# Side-chain replacements in a minibinder against SgcB

The target was SgcB, a putative phosphotransferase enzyme IIB component from Escherichia coli. Its site was built mainly from loops and helices, and it faced the third and fourth helices of a 65-residue minibinder.

Target sequence: MKKILVACGTGMSTSTMIAHKLQEFLTEQGISATTAQCCLNEIPLNCNGMDLIVTSMRTNSDYGIPTLNGAALLTGINDDALKQQIKALLTQ

Starting binder: QPFYSKKQLEALMREVFDGGSDEVKRQLYRALKQFGLEDEYDHFLDNVTTKEDLEKFINFILANA

A model of the two together, with the target as the first chain:
């Protein structure tokens, strides 16, 4: 069971949409995962034990856990590259 | 009352895509923030490089504004 933290800036509705799109993709790929959500500033408090962090926006912070910008899941722009990165990170 | 209409928001996205100034980029950020969509600003600047991508982004934003 993979654990994913979805983090947002101030646009909470978009982080919820990212979490939904992410679960949809992972179900399609047969990857068992759970998601949790937090604000961007809460990542250090919530990231321990997570396999992946997906944000709704760019971040330059290093949390010690693989971190990706998930905006492509919302828009479909460059989303194939993002999906391949997610799959690679969660299957190793 | 919103300071930006959806029509103005669309125009700002097109102007920035066409090489808009830093001031136009700041206006776009403010317009996105008014609609709760400011998280997507960086994705726009970093990933929207073709006219097809611009139309996808605009469609997403206007559907959620």
């Amino acid at each position: 069971m993979k654990k994913i933290l979805v983090a947002c800036g101030t646009g909470m509705s978009t982080s919820t949409m990212i979490a939904h799109k992410l679960q949809e993709f992972l179900t399609e790929q047969g990857i068992s995962a759970t998601t949790a959500q937090c604000c961007l500033n809460e990542i250090p408090l919530n990231c321990n034990g997570m396999d992946l962090i997906v944000t709704s926006m760019r971040t330059n912070s290093d949390y010690g856990i693989p971190t990706l910008n998930g905006a492509a899941l919302l828009t479909g722009i460059n989303d194939d590259a993002l999906k391949q990165q997610i799959k690679a990170l969660l299957t190793q | 009352q919103p300071f930006y209409s959806k029509k103005q928001l669309e125009a700002l996205m097109r102007e920035v895509f066409d090489g808009g100034s830093d001031e136009v980029k700041r206006q776009l950020y403010r317009a996105l923030k008014q609609f709760g969509l400011e998280d997507e600003y960086d994705h726009f600047l970093d990933n929207v490089t073709t006219k097809e991508d611009l139309e996808k982004f605009i469609n997403f934003i206007l559907a959620n504004a």

One part of the site offered the polar groups of Gly9, Thr10 and Ser56 and the positive charge of Arg58. Another offered a largely nonpolar patch of Ala71, Ala72, Leu74, Thr75 and Ile77. All structures and changes in binding were computed, and none was checked by experiment.

1. As for N47T, the binder was predicted to end up binding far worse than the starting design. Binder Asn47, in helix 3, had hydrogen-bonded to target Asn78. The shorter, branched threonine may have been unable to reach that partner, although the variant could not be placed reliably enough to tell. The starting design remained the running best.

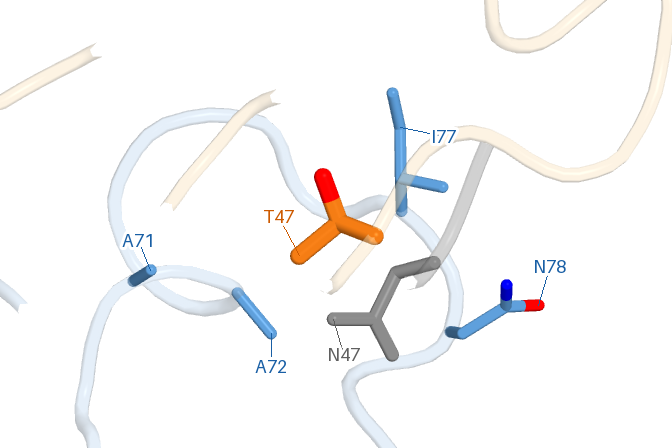
N47T near target Ile77 and Asn78, with the old side chain in gray, the new one in orange and target residues in blue. The close-ups each come from a single predicted structure, whose polar contacts are dashed; a bond that most other predictions lack is treated as absent in the text.

2. Predicted binding to the target, given E40L/H43V in helix 3, dropped. Binder Glu40 had only grazed the target, whereas His43 had rested against target Ala71, Ala72, Thr75 and Ile77 and hydrogen-bonded to Thr75. A valine side chain cannot make that bond, which suggested a cause, but no dependable complex emerged and the two effects could not be separated. Neither replacement was kept.

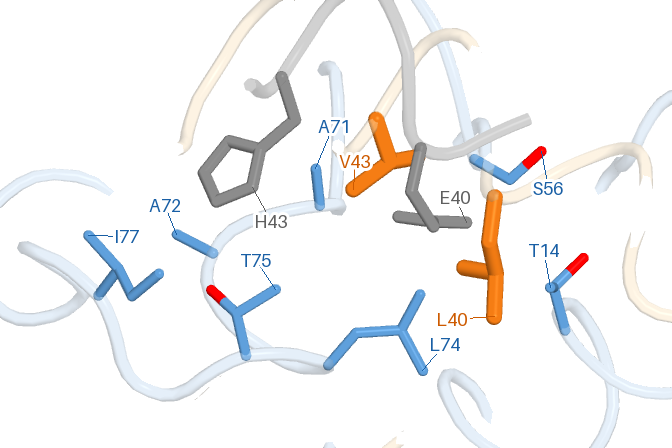
E40L/H43V with target Thr14, Ser56, Ala71, Ala72, Leu74, Thr75 and Ile77.

3. Against the target, the M13L/E40F/K56R variant performed better in prediction than the running best. Binder Phe40 settled against target Ala71, Leu74 and Thr75, a surface plausibly better suited to a nonpolar ring than to a carboxylate. In helix 4, Arg56 preserved the contact with target Ile77 and added a hydrogen bond to the Gly76 backbone, while position 13, in helix 1, had no lasting contact before or after. Binder Asp42 also gained a salt bridge to target Arg58 and a hydrogen bond to its backbone. The replacements were carried forward together, their individual shares unknown.

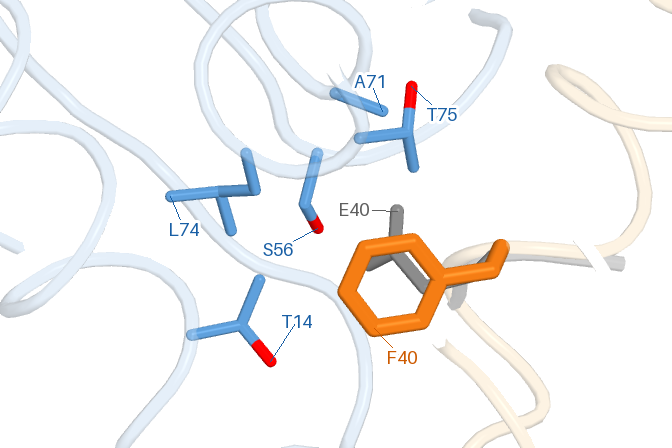
E40F with target Thr14, Ser56, Ala71, Leu74 and Thr75.

4. With F57Y, the modelled hold of the binder on the target was essentially unchanged. Phe57, in binder helix 4, had touched target Thr75 and Ile77. Tyrosine retained only Ile77, and binder Phe40 also lost touch with Thr75. The added hydroxyl appeared to be tolerated without benefit, and phenylalanine stayed.

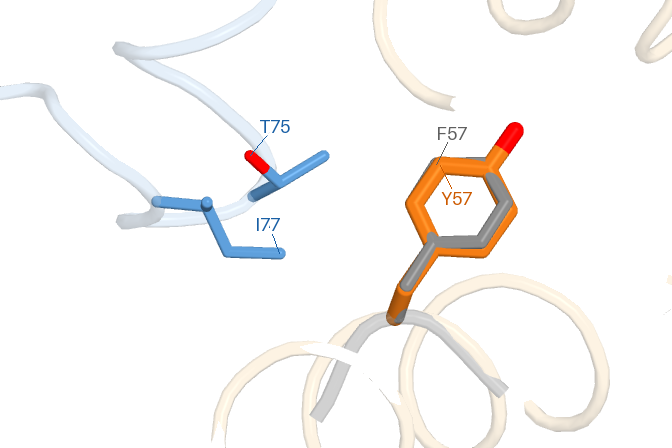
F57Y beside target Thr75 and Ile77.

5. The D39E/H43F variant was computed to perform on par with the running best. Asp39, in binder helix 3, had hydrogen-bonded to target Ser56 and the backbone of Gly9 and Thr10; the longer glutamate bonded to Thr10, Thr14 and Ser56 and leaned on Thr14 and Met57. Binder Phe43 covered the same patch as histidine, without the bond to target Thr75. Elsewhere, bonds to the target backbone at Arg58 and Gly76 disappeared, as did the contact of binder Phe40 with Thr75. Gains and losses may have cancelled, and the pair was not adopted.

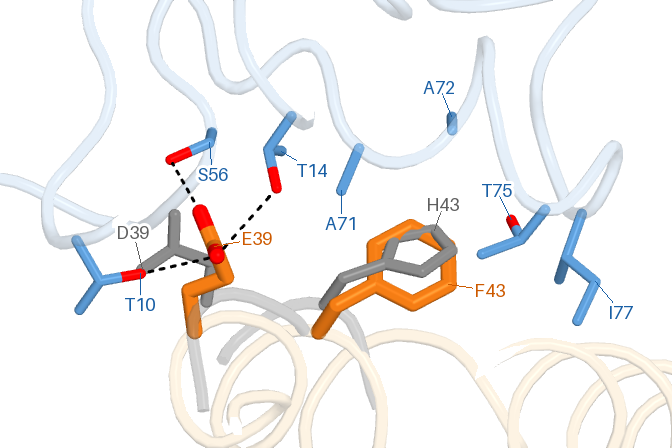
D39E/H43F with target Thr10, Thr14, Ser56, Ala71, Ala72, Thr75 and Ile77.

6. As for N47T/D53M, the binder was predicted to bind about as well as before. Binder Thr47 gave up the hydrogen bond to target Asn78 and merely brushed the surface, while Met53, in helix 4, lay against target Ile77 as aspartate had. N47T was therefore not always as costly as in the first variant. Either methionine or the replacements adopted since then may have compensated. The running best stood.

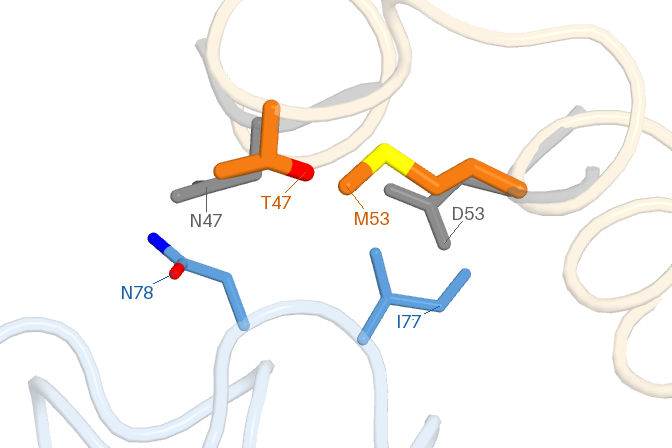
N47T/D53M beside target Ile77 and Asn78.

7. Computed binding, given E38D/H43I, dropped steeply. Glu38, in binder helix 3, had touched and hydrogen-bonded to target Thr10, and binder His43 had bonded to target Thr75. Aspartate has less reach than glutamate, and isoleucine lacks both the flat ring and the polar atoms of histidine. Either could have mattered, but the variant had no trustworthy placement to inspect, and it was discarded.

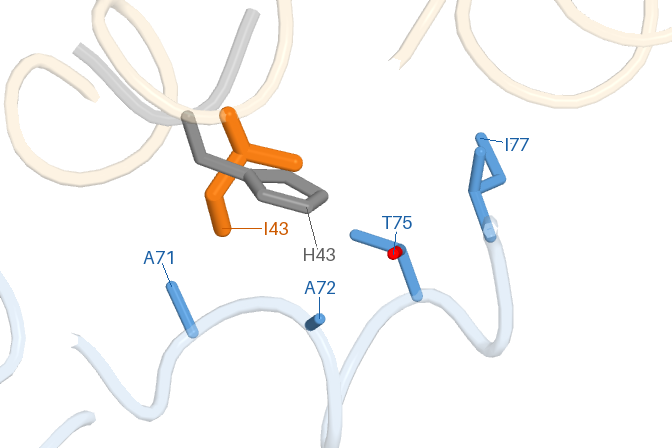
H43I with target Ala71, Ala72, Thr75 and Ile77.

8. Against the target, the R56K variant performed better in the model than the running best. The restored binder lysine still lay against target Ile77 but lacked arginine's hydrogen bond to the Gly76 backbone. The contacts did not explain the gain, though the result suggested that arginine had not been the helpful part of the third variant. Lys56 was carried forward with Leu13 and Phe40.

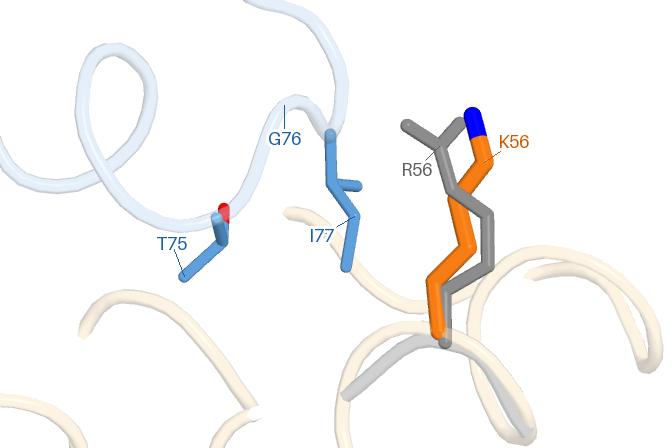
R56K beside target Thr75, Gly76 and Ile77.

9. With D39V, the predicted hold on the target loosened greatly. Binder Asp39 had hydrogen-bonded to target Thr10, Ser56 and the Gly9 backbone, whereas valine simply rested against Thr10 and Met57. Binder Glu38 also lost its packing against target Thr10, and binder Asp42 its bond to the target's Arg58 backbone. Nonpolar contact seemed a poor substitute for a carboxylate among hydroxyls and backbone amides. Aspartate was retained.

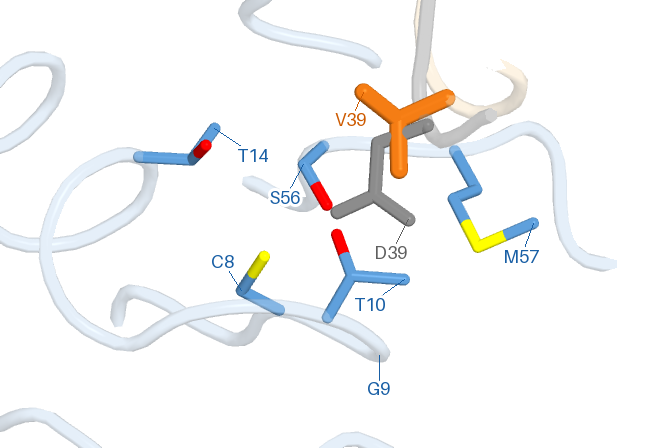
D39V with target Cys8, Gly9, Thr10, Thr14, Ser56 and Met57.

10. The D39E/H43F variant, now made with Lys56 in the binder, was predicted to perform worse than the running best. Binder Glu39 touched target Thr14 and Met57 and kept the bond to Ser56, but not those to Gly9 and Thr10. Binder Phe43 again covered its patch without bonding to target Thr75. The glutamate's bond to Thr10, present in the fifth variant and absent here, might account for the different outcomes. The pair was set aside.

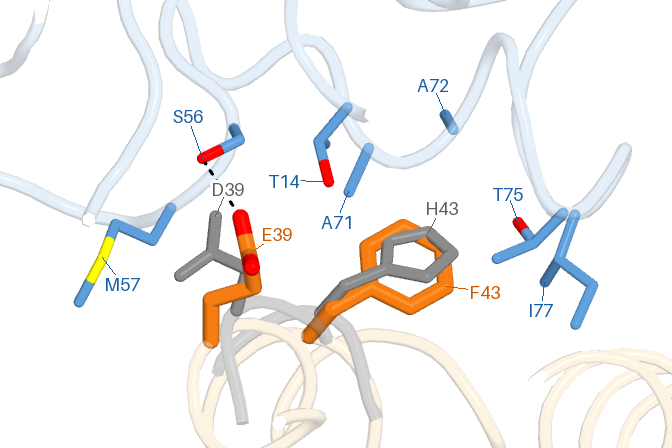
D39E/H43F with target Thr14, Ser56, Met57, Ala71, Ala72, Thr75 and Ile77.

11. As for L13M/L45E, the binder ended up with better predicted binding. Leu45, in binder helix 3, had made no lasting contact, but glutamate formed a salt bridge with target Arg58, joining binder Asp42 and Asp46 around that charge. Position 13 stayed out of contact, and some packing against target Thr75 and Asn78 was lost. The new ion pair was the likelier cause of the gain, though it was not tested alone. Both replacements were kept.

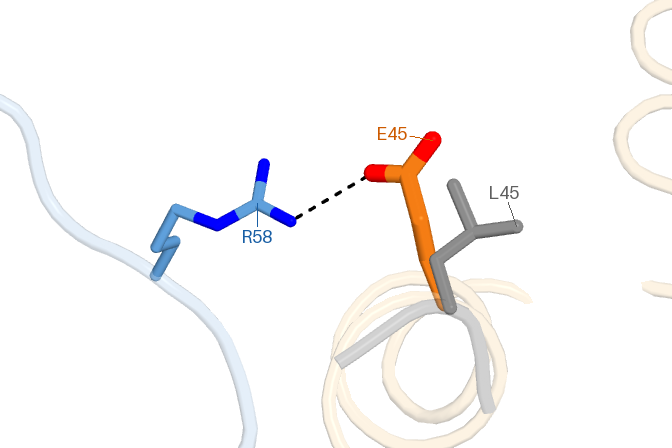
L45E beside target Arg58.

12. Modelled binding, given S5T/D39E/D42E, fell sharply. Position 5, in a binder loop, stayed clear of the target. Binder Glu39 lost the bonds to the target backbone at Gly9 and Thr10, and Glu42 kept its bond to the backbone of target Arg58 but lost the salt bridge. The bridges from binder Glu45 and Asp46 went too, along with the contact of His43 with target Ile77. Since charge was conserved, the longer acids probably disturbed the fit. The variant was dropped.

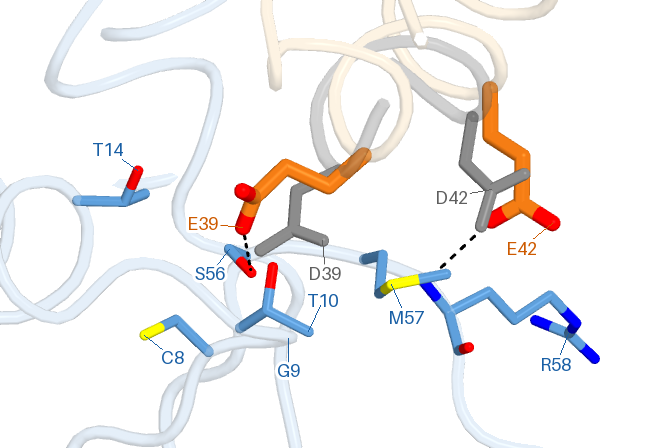
D39E/D42E with target Gly9, Thr10, Thr14, Ser56, Met57 and Arg58.

13. Against the target, the F40I/F60H variant performed worse in prediction than the running best. Binder Phe40 had touched target Thr14, Ala71 and Leu74, while isoleucine reached only Ala71. His60, in helix 4, preserved phenylalanine's contacts with target Leu74 and Thr75 and added a bond to the Leu74 backbone. Despite new packing elsewhere, binder Asp42 and Glu45 lost their salt bridges to target Arg58, which may have outweighed the additions. Neither replacement was kept.

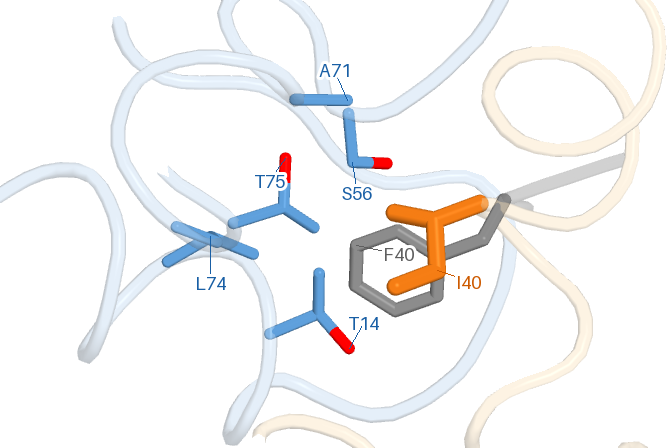
F40I with target Thr14, Ser56, Ala71, Leu74 and Thr75.

14. With H43V alone, the computed hold on the target loosened severely. No reliable bound arrangement was found, and the loss could this time be assigned to binder position 43. The small, branched valine presumably could neither span the target patch from Ala71 to Ile77 as the ring had nor replace its bond to Thr75. Histidine stayed.

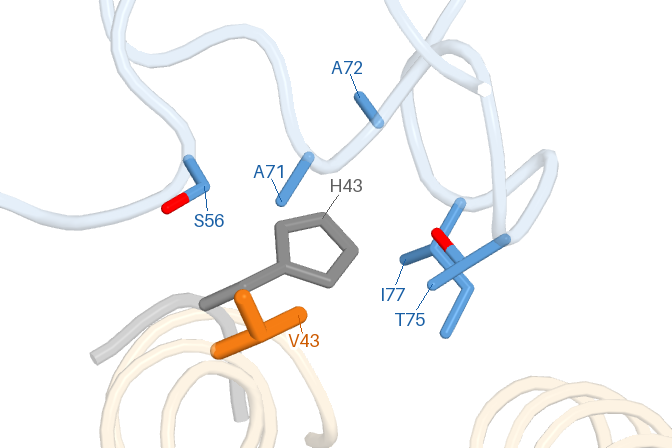
H43V with target Ser56, Ala71, Ala72, Thr75 and Ile77.

15. The D39Y/H43I/F60V variant was predicted to perform far worse than the running best. It removed the carboxylate that had bonded to target Gly9, Thr10 and Ser56, the histidine that had bonded to Thr75, and the ring that had covered Leu74 and Thr75. The complex was too uncertain to apportion blame, although single replacements had already shown binder positions 39 and 43 to be sensitive. Nothing was carried forward.

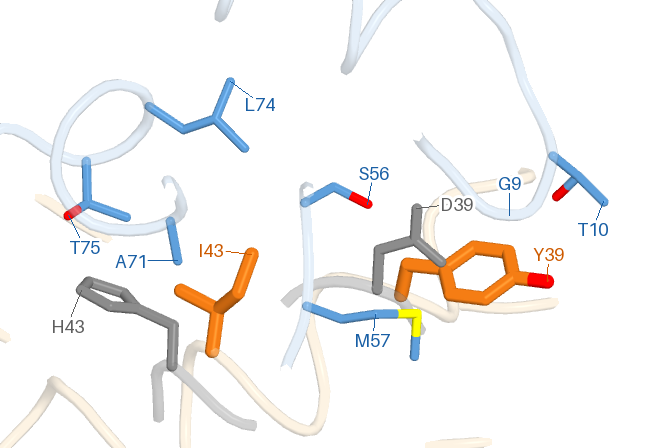
D39Y/H43I with target Gly9, Thr10, Ser56, Met57, Ala71, Leu74 and Thr75.

16. As for D39E/H43A, the binder was expected to end up binding far worse. Binder Glu39 hydrogen-bonded to target Thr10, Thr14, Ser56 and the backbone of Gly9 and Gly11, a wider network than aspartate's. Ala43, however, scarcely reached target Ala71, and binder Asn47 lost its bond to target Asn78. The extra polar contacts apparently could not make up for vacating histidine's patch, and the running best was retained.

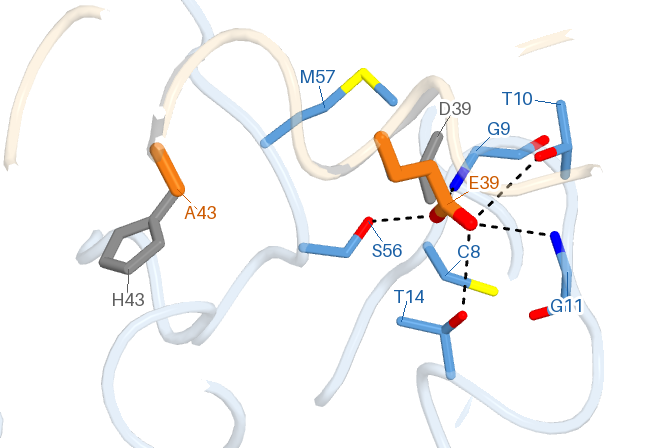
D39E/H43A with target Gly9, Thr10, Gly11, Thr14, Ser56 and Met57.

17. Predicted binding to the target, given F40M, rose. Binder Met40 touched only target Ala71, giving up Thr14 and Leu74, but binder Phe60 and Asn64 gained contact with target Met17. The flexible, unbranched side chain may have let helix 4 settle more favorably. Isoleucine had also touched only Ala71 yet fared worse, though it is branched and came paired with F60H. Met40 entered the running best.

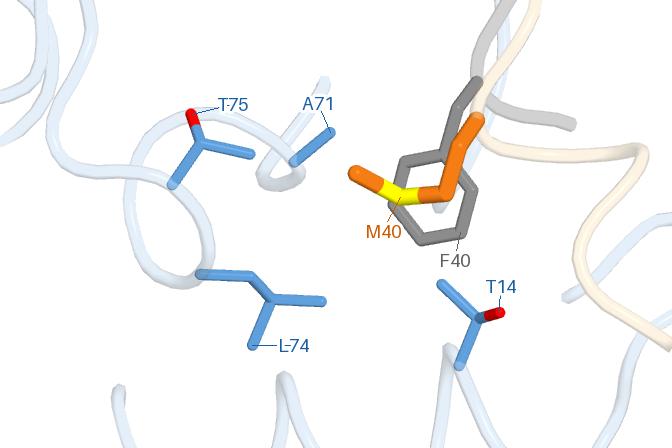
F40M with target Thr14, Ala71, Leu74 and Thr75.

18. Against the target, the D53W variant performed worse in the model than the running best. Binder Trp53 kept aspartate's contact with target Ile77 and added Asn78, while its helix 4 neighbors gained contacts with target Thr75 and Gly76. Packing was lost between binder Glu38 and target Thr10, and between binder Asn64 and target Met17. The bulky ring may have improved the local fit at the expense of other regions. Aspartate was kept.

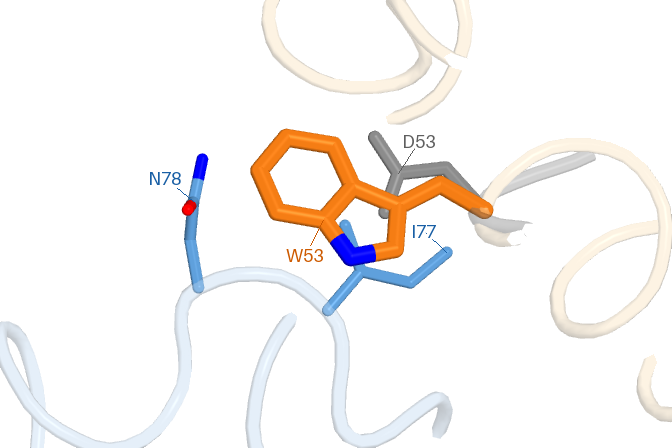
D53W beside target Ile77 and Asn78.

The best design overall was the seventeenth variant, which differed from the start only by E40M/L45E, since binder positions 13 and 56 had reverted. It was predicted to bind far better than the starting design, and its interface was modelled with confidence.

Final binder: QPFYSKKQLEALMREVFDGGSDEVKRQLYRALKQFGLEDMYDHFEDNVTTKEDLEKFINFILANA

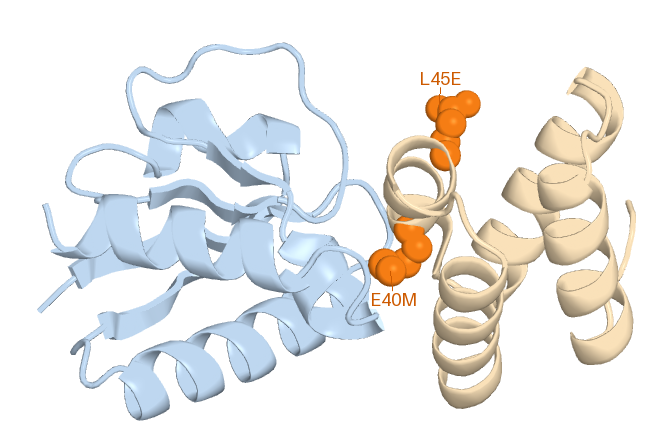
The final complex, with the target in pale blue, the binder in pale orange and the side chains changed by E40M/L45E as orange spheres.

The predictions favored a binder anchored by Asp39 and His43 on helix 3: a short carboxylate facing target Gly9, Thr10 and Ser56, and a ring that covered the nonpolar patch while hydrogen-bonding to target Thr75. They also favored the binder acids Asp42, Glu45 and Asp46 around target Arg58, and a nonpolar residue at position 40, with methionine ahead of phenylalanine. Binder Glu38 and Asn47 supplied flanking hydrogen bonds to target Thr10 and Asn78. On helix 4, Asp53, Lys56 and Phe57 lay against target Ile77, while Phe60 covered target Leu74 and Thr75 and joined binder Asn64 against target Met17.

The predictions disfavored valine at binder position 39, tryptophan at 53 and arginine in place of lysine at 56. Every variant with a small or branched aliphatic residue at 43 fared worse, and none with a lengthened acid at 39 or 42 improved, although those acids always came with other replacements. Added contacts alone were a poor guide to predicted binding, which appeared to depend more on side chains whose length and shape suited the polar loops and the nonpolar patch at once.